# Reviewing a minibinder for a DUF4377 domain-containing protein

The binder covers a surface of strands and loops, rich in threonine, asparagine and valine, on a DUF4377 domain-containing protein from Bacteroidota. All structures and binding outcomes here are predictions, with no experimental measurements behind them.

Target sequence: MKTIGILLLTVLLFSCSADDAQVTSEEVTLFVNHYKTTSVVNGTSLLIQENAAIGTTEFQKTPSINGFTFEPGFTYTLNAKKTITENAGTNATTTSYELISIEAQNEVDPAATFTVPLARFVNGLGYVSWLVGNQQTGFVLSNEITIDCGTLCPSLESVHANQEIATGVFIHGEEGIYQLQELY

Starting binder: NPFEYLSQFKDDKELYKEFKKMSKSKLEQMAKYLSQYIDKNADSDDPEIIKQVSDAYEILQLALKVLSQ

Predicted complex (target, then binder):
Amino acid sequence: MKTIGILLLTVLLFSCSADDAQVTSEEVTLFVNHYKTTSVVNGTSLLIQENAAIGTTEFQKTPSINGFTFEPGFTYTLNAKKTITENAGTNATTTSYELISIEAQNEVDPAATFTVPLARFVNGLGYVSWLVGNQQTGFVLSNEITIDCGTLCPSLESVHANQEIATGVFIHGEEGIYQLQELY
Amino acid sequence: NPFEYLSQFKDDKELYKEFKKMSKSKLEQMAKYLSQYIDKNADSDDPEIIKQVSDAYEILQLALKVLSQ
């Protein structure tokens, strides 16, 4: 009777598999800043702070929060589902966010300025520009955000045409437009 | 870390074949990882991280090419 039990255990050990992704989730509080910044890989990105990071000076980039429609010119406090996915075969770990609820939404002062990189030298990648267009067609940031260059259109054209490093200082315009105040 | 996994492939041709064999979900996770790594580390002046950002960008372009097919 004892020999059959040992053979069954041996057979069970041979049946082990496999390299499944591991998924964990938790609820987090997110602060969402009132403007999108530029992103090397996504064109634009939301600026967020999670839990204890809220109220610090550092922001994390995320291209989106699933189910969340961002309106420029407002800060948000969200309750969100954070999902961490770990791929066992490659050891790649990724994070994503899904909206649960909007806990607060606050309009910023229309005169509040913010800065966005328009073109950078990125170590290892070289020159990266998010500017598309010209004075005649208008400038668009990452094919997404219209720039009203105002009196600085000739300066913006020059920086773009000469492939220079540039940062814009903006205020919010109508319909999500970025109104250029300073270029450096 | 995924760079150790990715380093086993000699060139873009071998990596392309591996990406073609991956499930869509697995390849999307790799592309997302590379994207998040680049965004987090694009401002680094550490030589090792600079190299990894450069490699991640090239590999990401290959992954996106496969995903678009």

The helical, 69-residue binder initially rests helix 1 on target Thr90 to Ala92, runs helix 3 from target Thr85 and Thr94 across to Val41, and sets helix 4 against target Asn123 to Leu125. Each candidate makes substitutions in the reference, the best binder so far, beginning with this one.

## 1. D39E/I50T

With D39E/I50T, predicted affinity is higher, and this candidate becomes the reference. In helix 3, Asp39 hydrogen-bonds to target Ser39 and Asn42. The longer Glu39 keeps only the first bond but packs on target Val41 and forms a salt bridge with Lys61, a plausible source of the gain. Thr50 in helix 4 touches target Asn123, as isoleucine does.

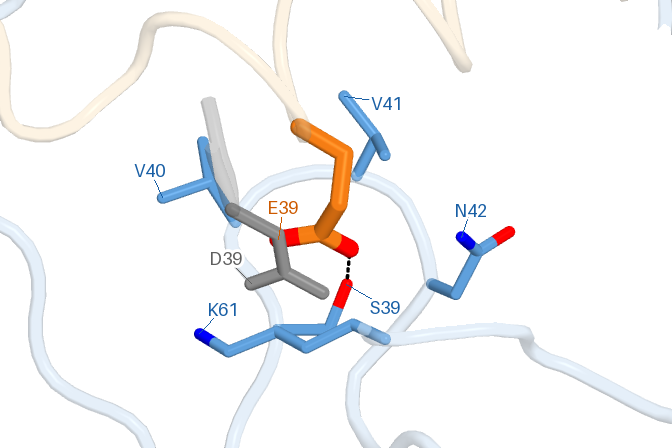
D39E near target Ser39, Val41, Asn42 and Lys61, with the old side chain gray, the new one orange and target residues blue. Dashes in these pictures mark polar contacts in a single prediction; the text counts only contacts that most of the models share.

## 2. N1L/M30F

N1L/M30F leaves predicted binding about the same, so the reference stays. Phe30 in helix 3 takes over methionine's packing on target Thr90, suggesting that either hydrophobic side chain serves. Leu1 gives up the terminal asparagine's faint contacts, and binder Pro2 loses target Asn91 and Ala92.

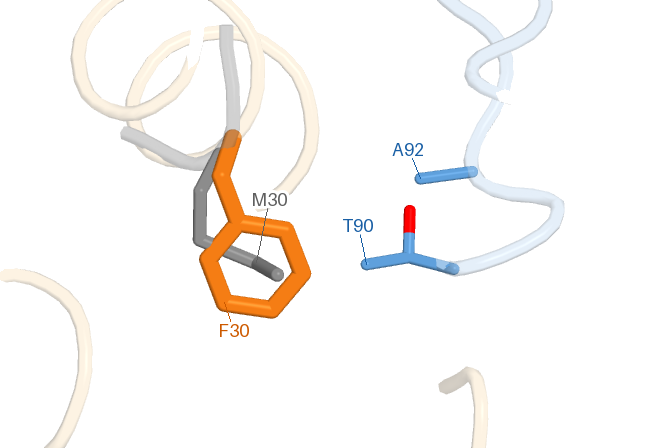
M30F beside target Thr90 and Ala92.

## 3. K26L/Q29H/A42V

K26L/Q29H/A42V brings a predicted gain and is carried forward. Each substitution firms up a marginal contact. In helix 3, Leu26 packs on target Asn87, while His29 lies against target Thr85, Ala92 and Thr94, hydrogen-bonding to Thr94 and the Thr85 backbone. In the following loop, Val42 packs on target Val40 and Val122, and its backbone bonds to Arg120. Any of these could contribute.

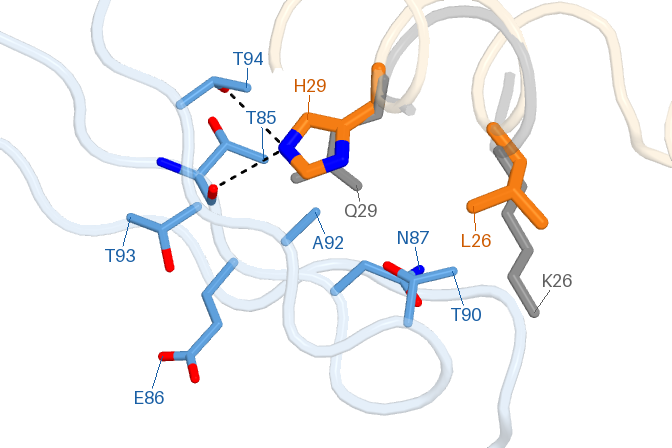
Q29H and K26L near target Thr85, Asn87, Ala92 and Thr94.

## 4. Q36H/E39F

Predicted affinity is much lower for Q36H/E39F, which is dropped. In the reference's helix 3, Gln36 bonds to the target Thr95 backbone and Glu39 pairs with target Lys61. Neither ring holds a steady contact, and the binder docks differently, perhaps because both polar anchors disappear together.

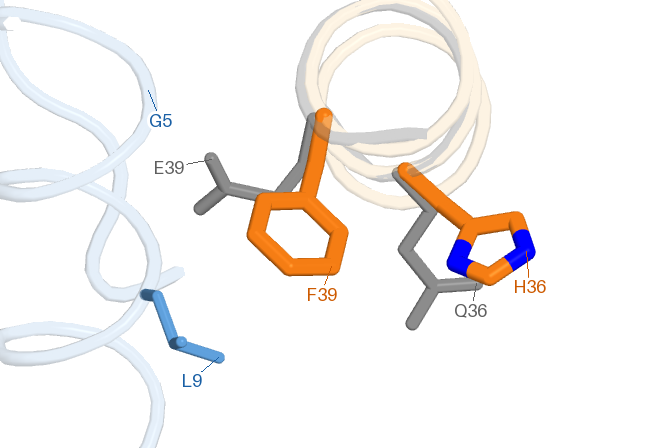
E39F and Q36H with target Gly5 and Leu9, the old binder laid onto the new pose.

## 5. N1Y/V42A/Y57F

N1Y/V42A/Y57F is expected to be a weaker binder and is set aside. Ala42 only grazes target Val40 and Val122, where valine packs. Phe57 in helix 4 retains target Leu125 but loses tyrosine's contact with Val40, and terminal Tyr1 finds no steady partner. Thinner coverage of the target's valines may explain the loss.

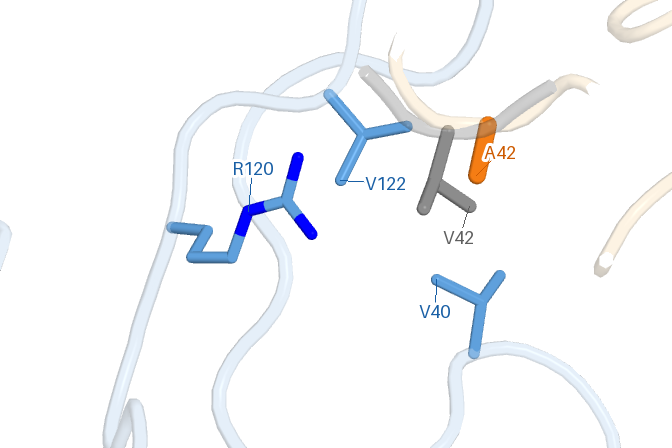
V42A beside target Val40, Arg120 and Val122.

## 6. H29E/Y33K/D45Q

H29E/Y33K/D45Q gives a predicted loss, so the reference stands. Glu29 lacks histidine's hydrogen bonds and only brushes the target threonines. Lys33 in helix 3 trades tyrosine's packing on target Ala92 for contact with Thr94 and a bond to Asn87. In the loop, Gln45 loses aspartate's bond to target Asn123. The binder shifts, and the new contacts apparently fail to compensate.

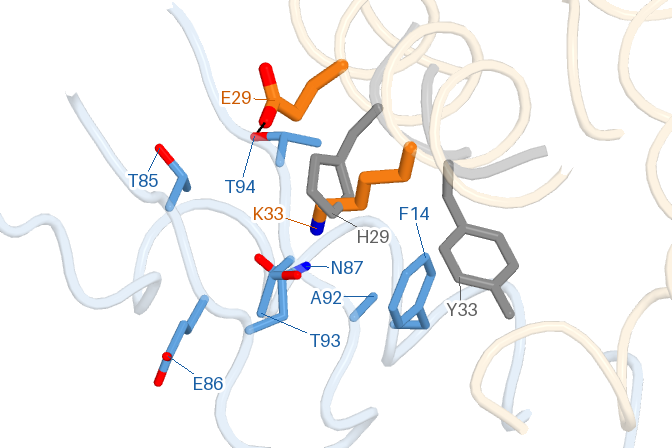
H29E and Y33K near target Thr85, Asn87, Ala92 and Thr94.

## 7. P2T/S35M

Predicted affinity is essentially unchanged by P2T/S35M, and neither substitution is kept. Replacing proline in helix 1, Thr2 still packs on target Ala92 and adds hydrogen bonds to the backbone of Thr90 through Ala92. Met35 in helix 3 touches target Val41, as serine does. Binder Tyr57 and Leu60 lose their contacts with target Val40 and Val41, possibly offsetting the new bonds.

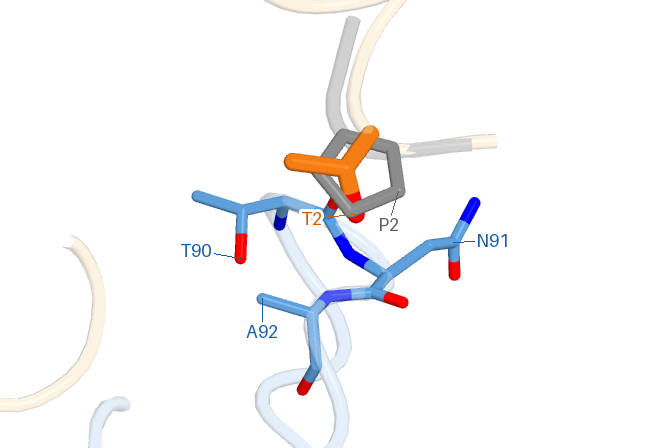
P2T beside target Thr90, Asn91 and Ala92.

## 8. K32Y/Y33K/E39H

K32Y/Y33K/E39H causes a large predicted loss and is discarded. These helix 3 positions normally contact target Thr94, Ala92 and Lys61, respectively. No reliable binding arrangement emerges, so new contacts cannot be assessed. Histidine lacks glutamate's negative charge, which makes the salt bridge one suspect.

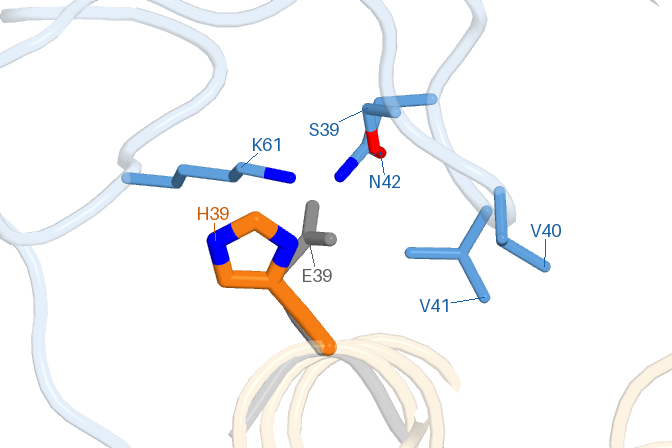
E39H near target Ser39, Val41 and Lys61, the variant laid onto the earlier design's pose.

## 9. Y5F/D43S/Y57A

Y5F/D43S/Y57A is expected to be a much weaker binder and goes no further. In the loop, Ser43 forfeits aspartate's salt bridge with target Arg120. Ala57 retains almost none of tyrosine's packing on target Val40 and Leu125. As the binder shifts, position 5 in helix 1 moves from target Thr90 to Ile6 and Thr10. Losing charge pairing and hydrophobic cover together is probably costly.

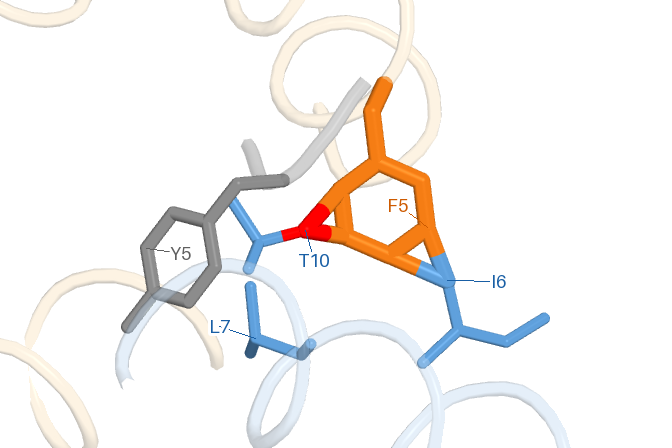
Y5F with target Ile6, Leu7 and Thr10, the old binder laid onto the new pose.

## 10. P2N/H29Y/Q36G

Predicted binding is weaker with P2N/H29Y/Q36G, leaving the reference in place. Asn2 moves from target Asn91 and Ala92 to bond with the Thr90 backbone. The bulkier Tyr29 exchanges histidine's hydrogen bonds for bonds to the target Asn87 and Ala92 backbone, and the binder shifts. Gly36 loses glutamine's hold on target Thr94 and Thr95 and may also destabilize helix 3.

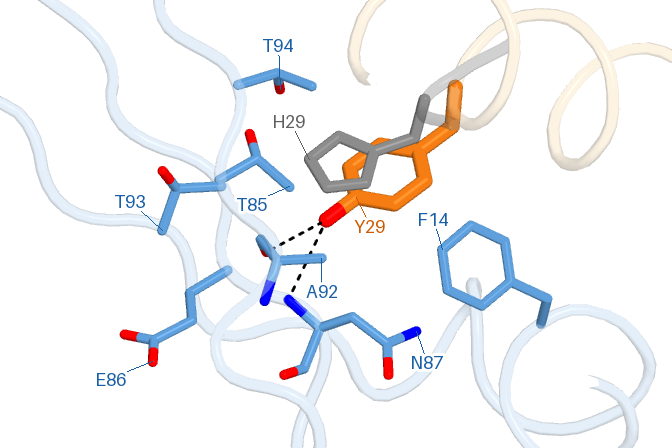
H29Y among target Phe14, Thr85, Asn87, Ala92 and Thr94.

## 11. H29Y/E39Y

For H29Y/E39Y, predicted affinity is far lower, and the candidate is rejected. The binder settles into another orientation, with neither tyrosine in steady contact. The likely cost is losing both His29's fit among the target threonines and Glu39's pairing with target Lys61.

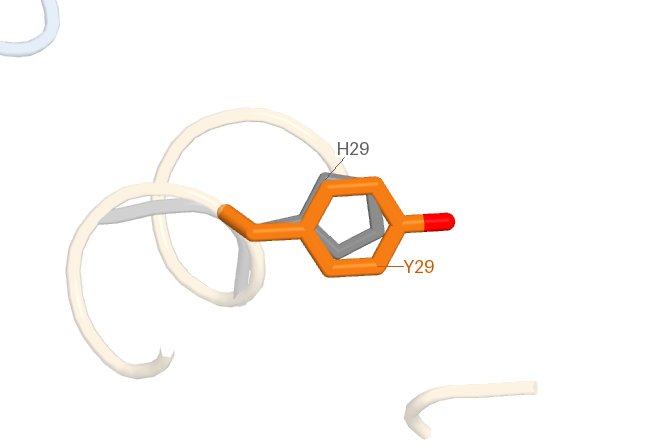
H29Y, the old binder laid onto the new pose, with no target residue close enough to draw.

## 12. P2A/M22W

P2A/M22W is expected to be a stronger binder and becomes the reference. Ala2 keeps the packing on target Ala92 and forms a backbone-to-backbone hydrogen bond with Asn91; unlike proline, it has an amide hydrogen to donate. At loop position 22, where methionine has no steady contact, the broad tryptophan ring reaches target Thr90. Their separate contributions are unknown.

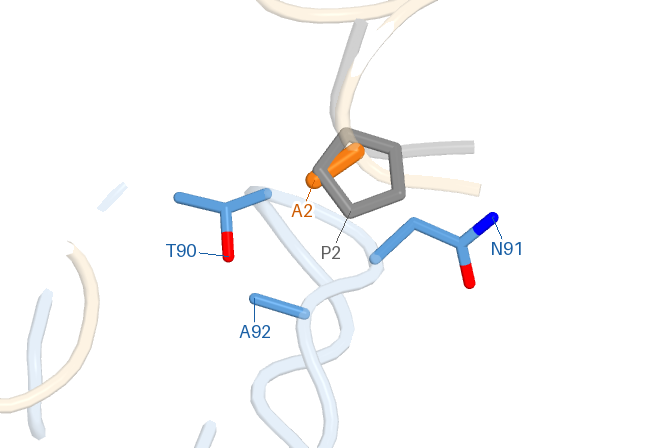
P2A beside target Thr90, Asn91 and Ala92.

## 13. Q8D/K32E/I38K

Predicted binding is far weaker for Q8D/K32E/I38K, which is not retained. In the reference, Gln8 in helix 1 grazes target Leu13, while Lys32 and Ile38 in helix 3 pack on target Thr94 and Val41. The candidate has no dependable pose. A charge beside the nonpolar valine may be unfavorable, but the cause is unresolved.

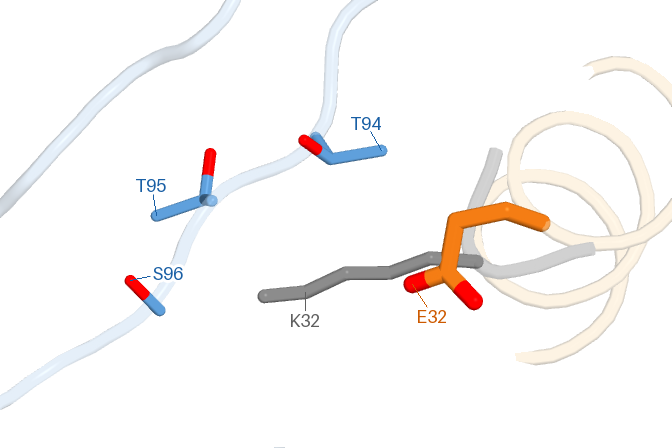
K32E near target Thr94, Thr95 and Ser96.

## 14. N1Y/Y5S

N1Y/Y5S produces a predicted loss, and the reference holds. Tyr1 again makes no lasting contact. Ser5 seems too short to replace tyrosine's packing on target Thr90, and binder Ala2 also loses target Ala92, suggesting a looser helix 1.

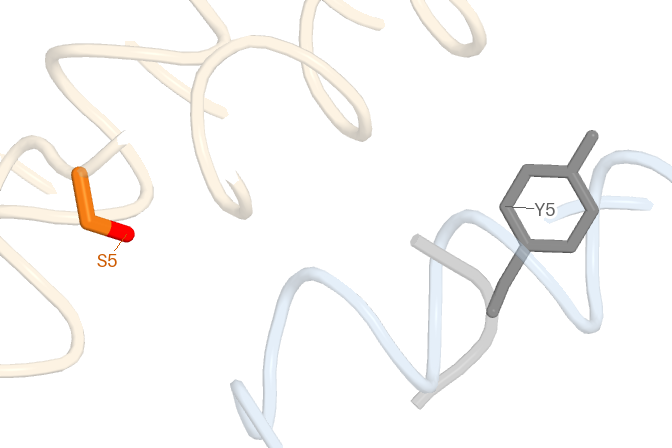
Y5S, the old binder laid onto the new pose, with no target residue within drawing range.

## 15. L26M/H29N

Predicted affinity is lower with L26M/H29N, so it is passed over. In the current reference, Leu26 packs on target Ser17 and Ala18. Met26 and Asn29 merely skim target Phe14 as the binder shifts. Asparagine, though polar, reproduces neither histidine's packing nor its hydrogen bonds, suggesting that shape matters here too.

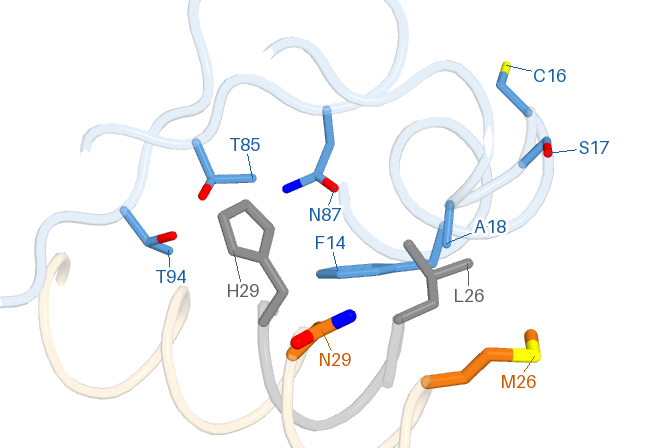
H29N and L26M near target Phe14, Ser17, Ala18, Thr85 and Thr94.

## 16. I38V/S54H/L60I

I38V/S54H/L60I shows a large predicted loss and is not adopted. Val38 still packs on target Val41, and Ile60 in helix 4 grazes it as leucine does. His54, also in helix 4, touches target Gly124 but loses serine's bond to its backbone. The larger ring may crowd this close approach: the binder shifts, and distant His29 loses its bond to target Thr85.

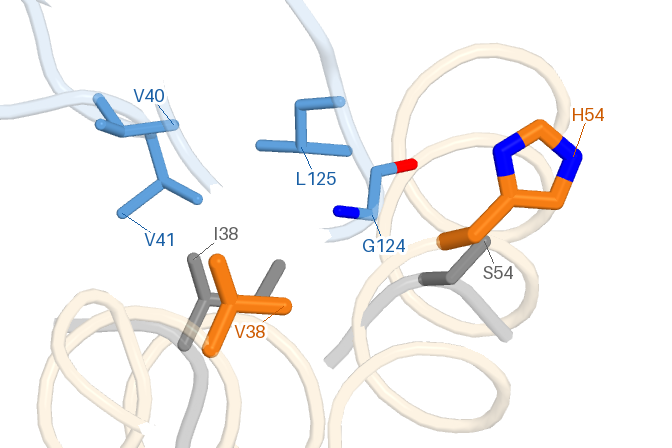
S54H and I38V near target Val40, Val41, Gly124 and Leu125.

## What the target wants from a binder

The best design is candidate 12, carrying P2A/M22W/K26L/Q29H/D39E/A42V/I50T. Its modelled interface is confident, and its predicted affinity is much higher than the starting binder's.

Final binder: NAFEYLSQFKDDKELYKEFKKWSKSLLEHMAKYLSQYIEKNVDSDDPEITKQVSDAYEILQLALKVLSQ

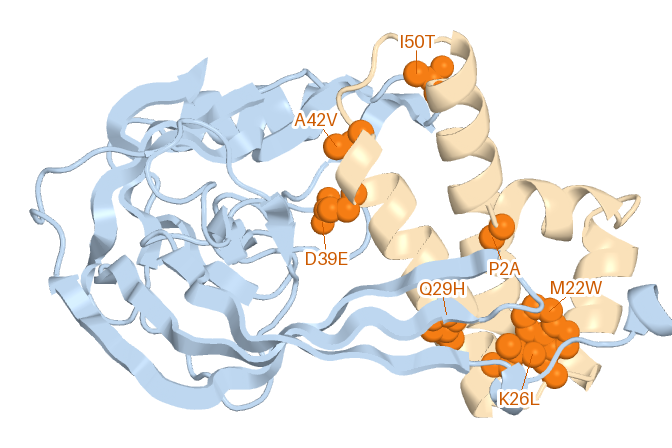
The final complex, with the target pale blue, the binder pale orange and side chains that differ from the start as orange spheres.

Because substitutions always come in groups, individual preferences are inferences. The predictions favor acidic side chains at binder positions 39 and 43, facing target Lys61 and Arg120. They favor His29 and Gln36 for packing and hydrogen bonding along the threonine-rich strands, and Asp45 and a small Ser54 for bonds to target Asn123 and Gly124.

Between these polar anchors, the predictions favor hydrophobic cover: binder Ile38, Val42 and Tyr57 over target Val40, Val41, Val122 and Leu125, and binder Tyr5, Trp22 and Met30 around target Thr90. Binder positions 2, 30 and 35 appear to allow some variety.

The predictions argue against rings at binder positions 39 and 54, replacing His29, shrinking positions 5, 42 or 57, and placing a charge at 38.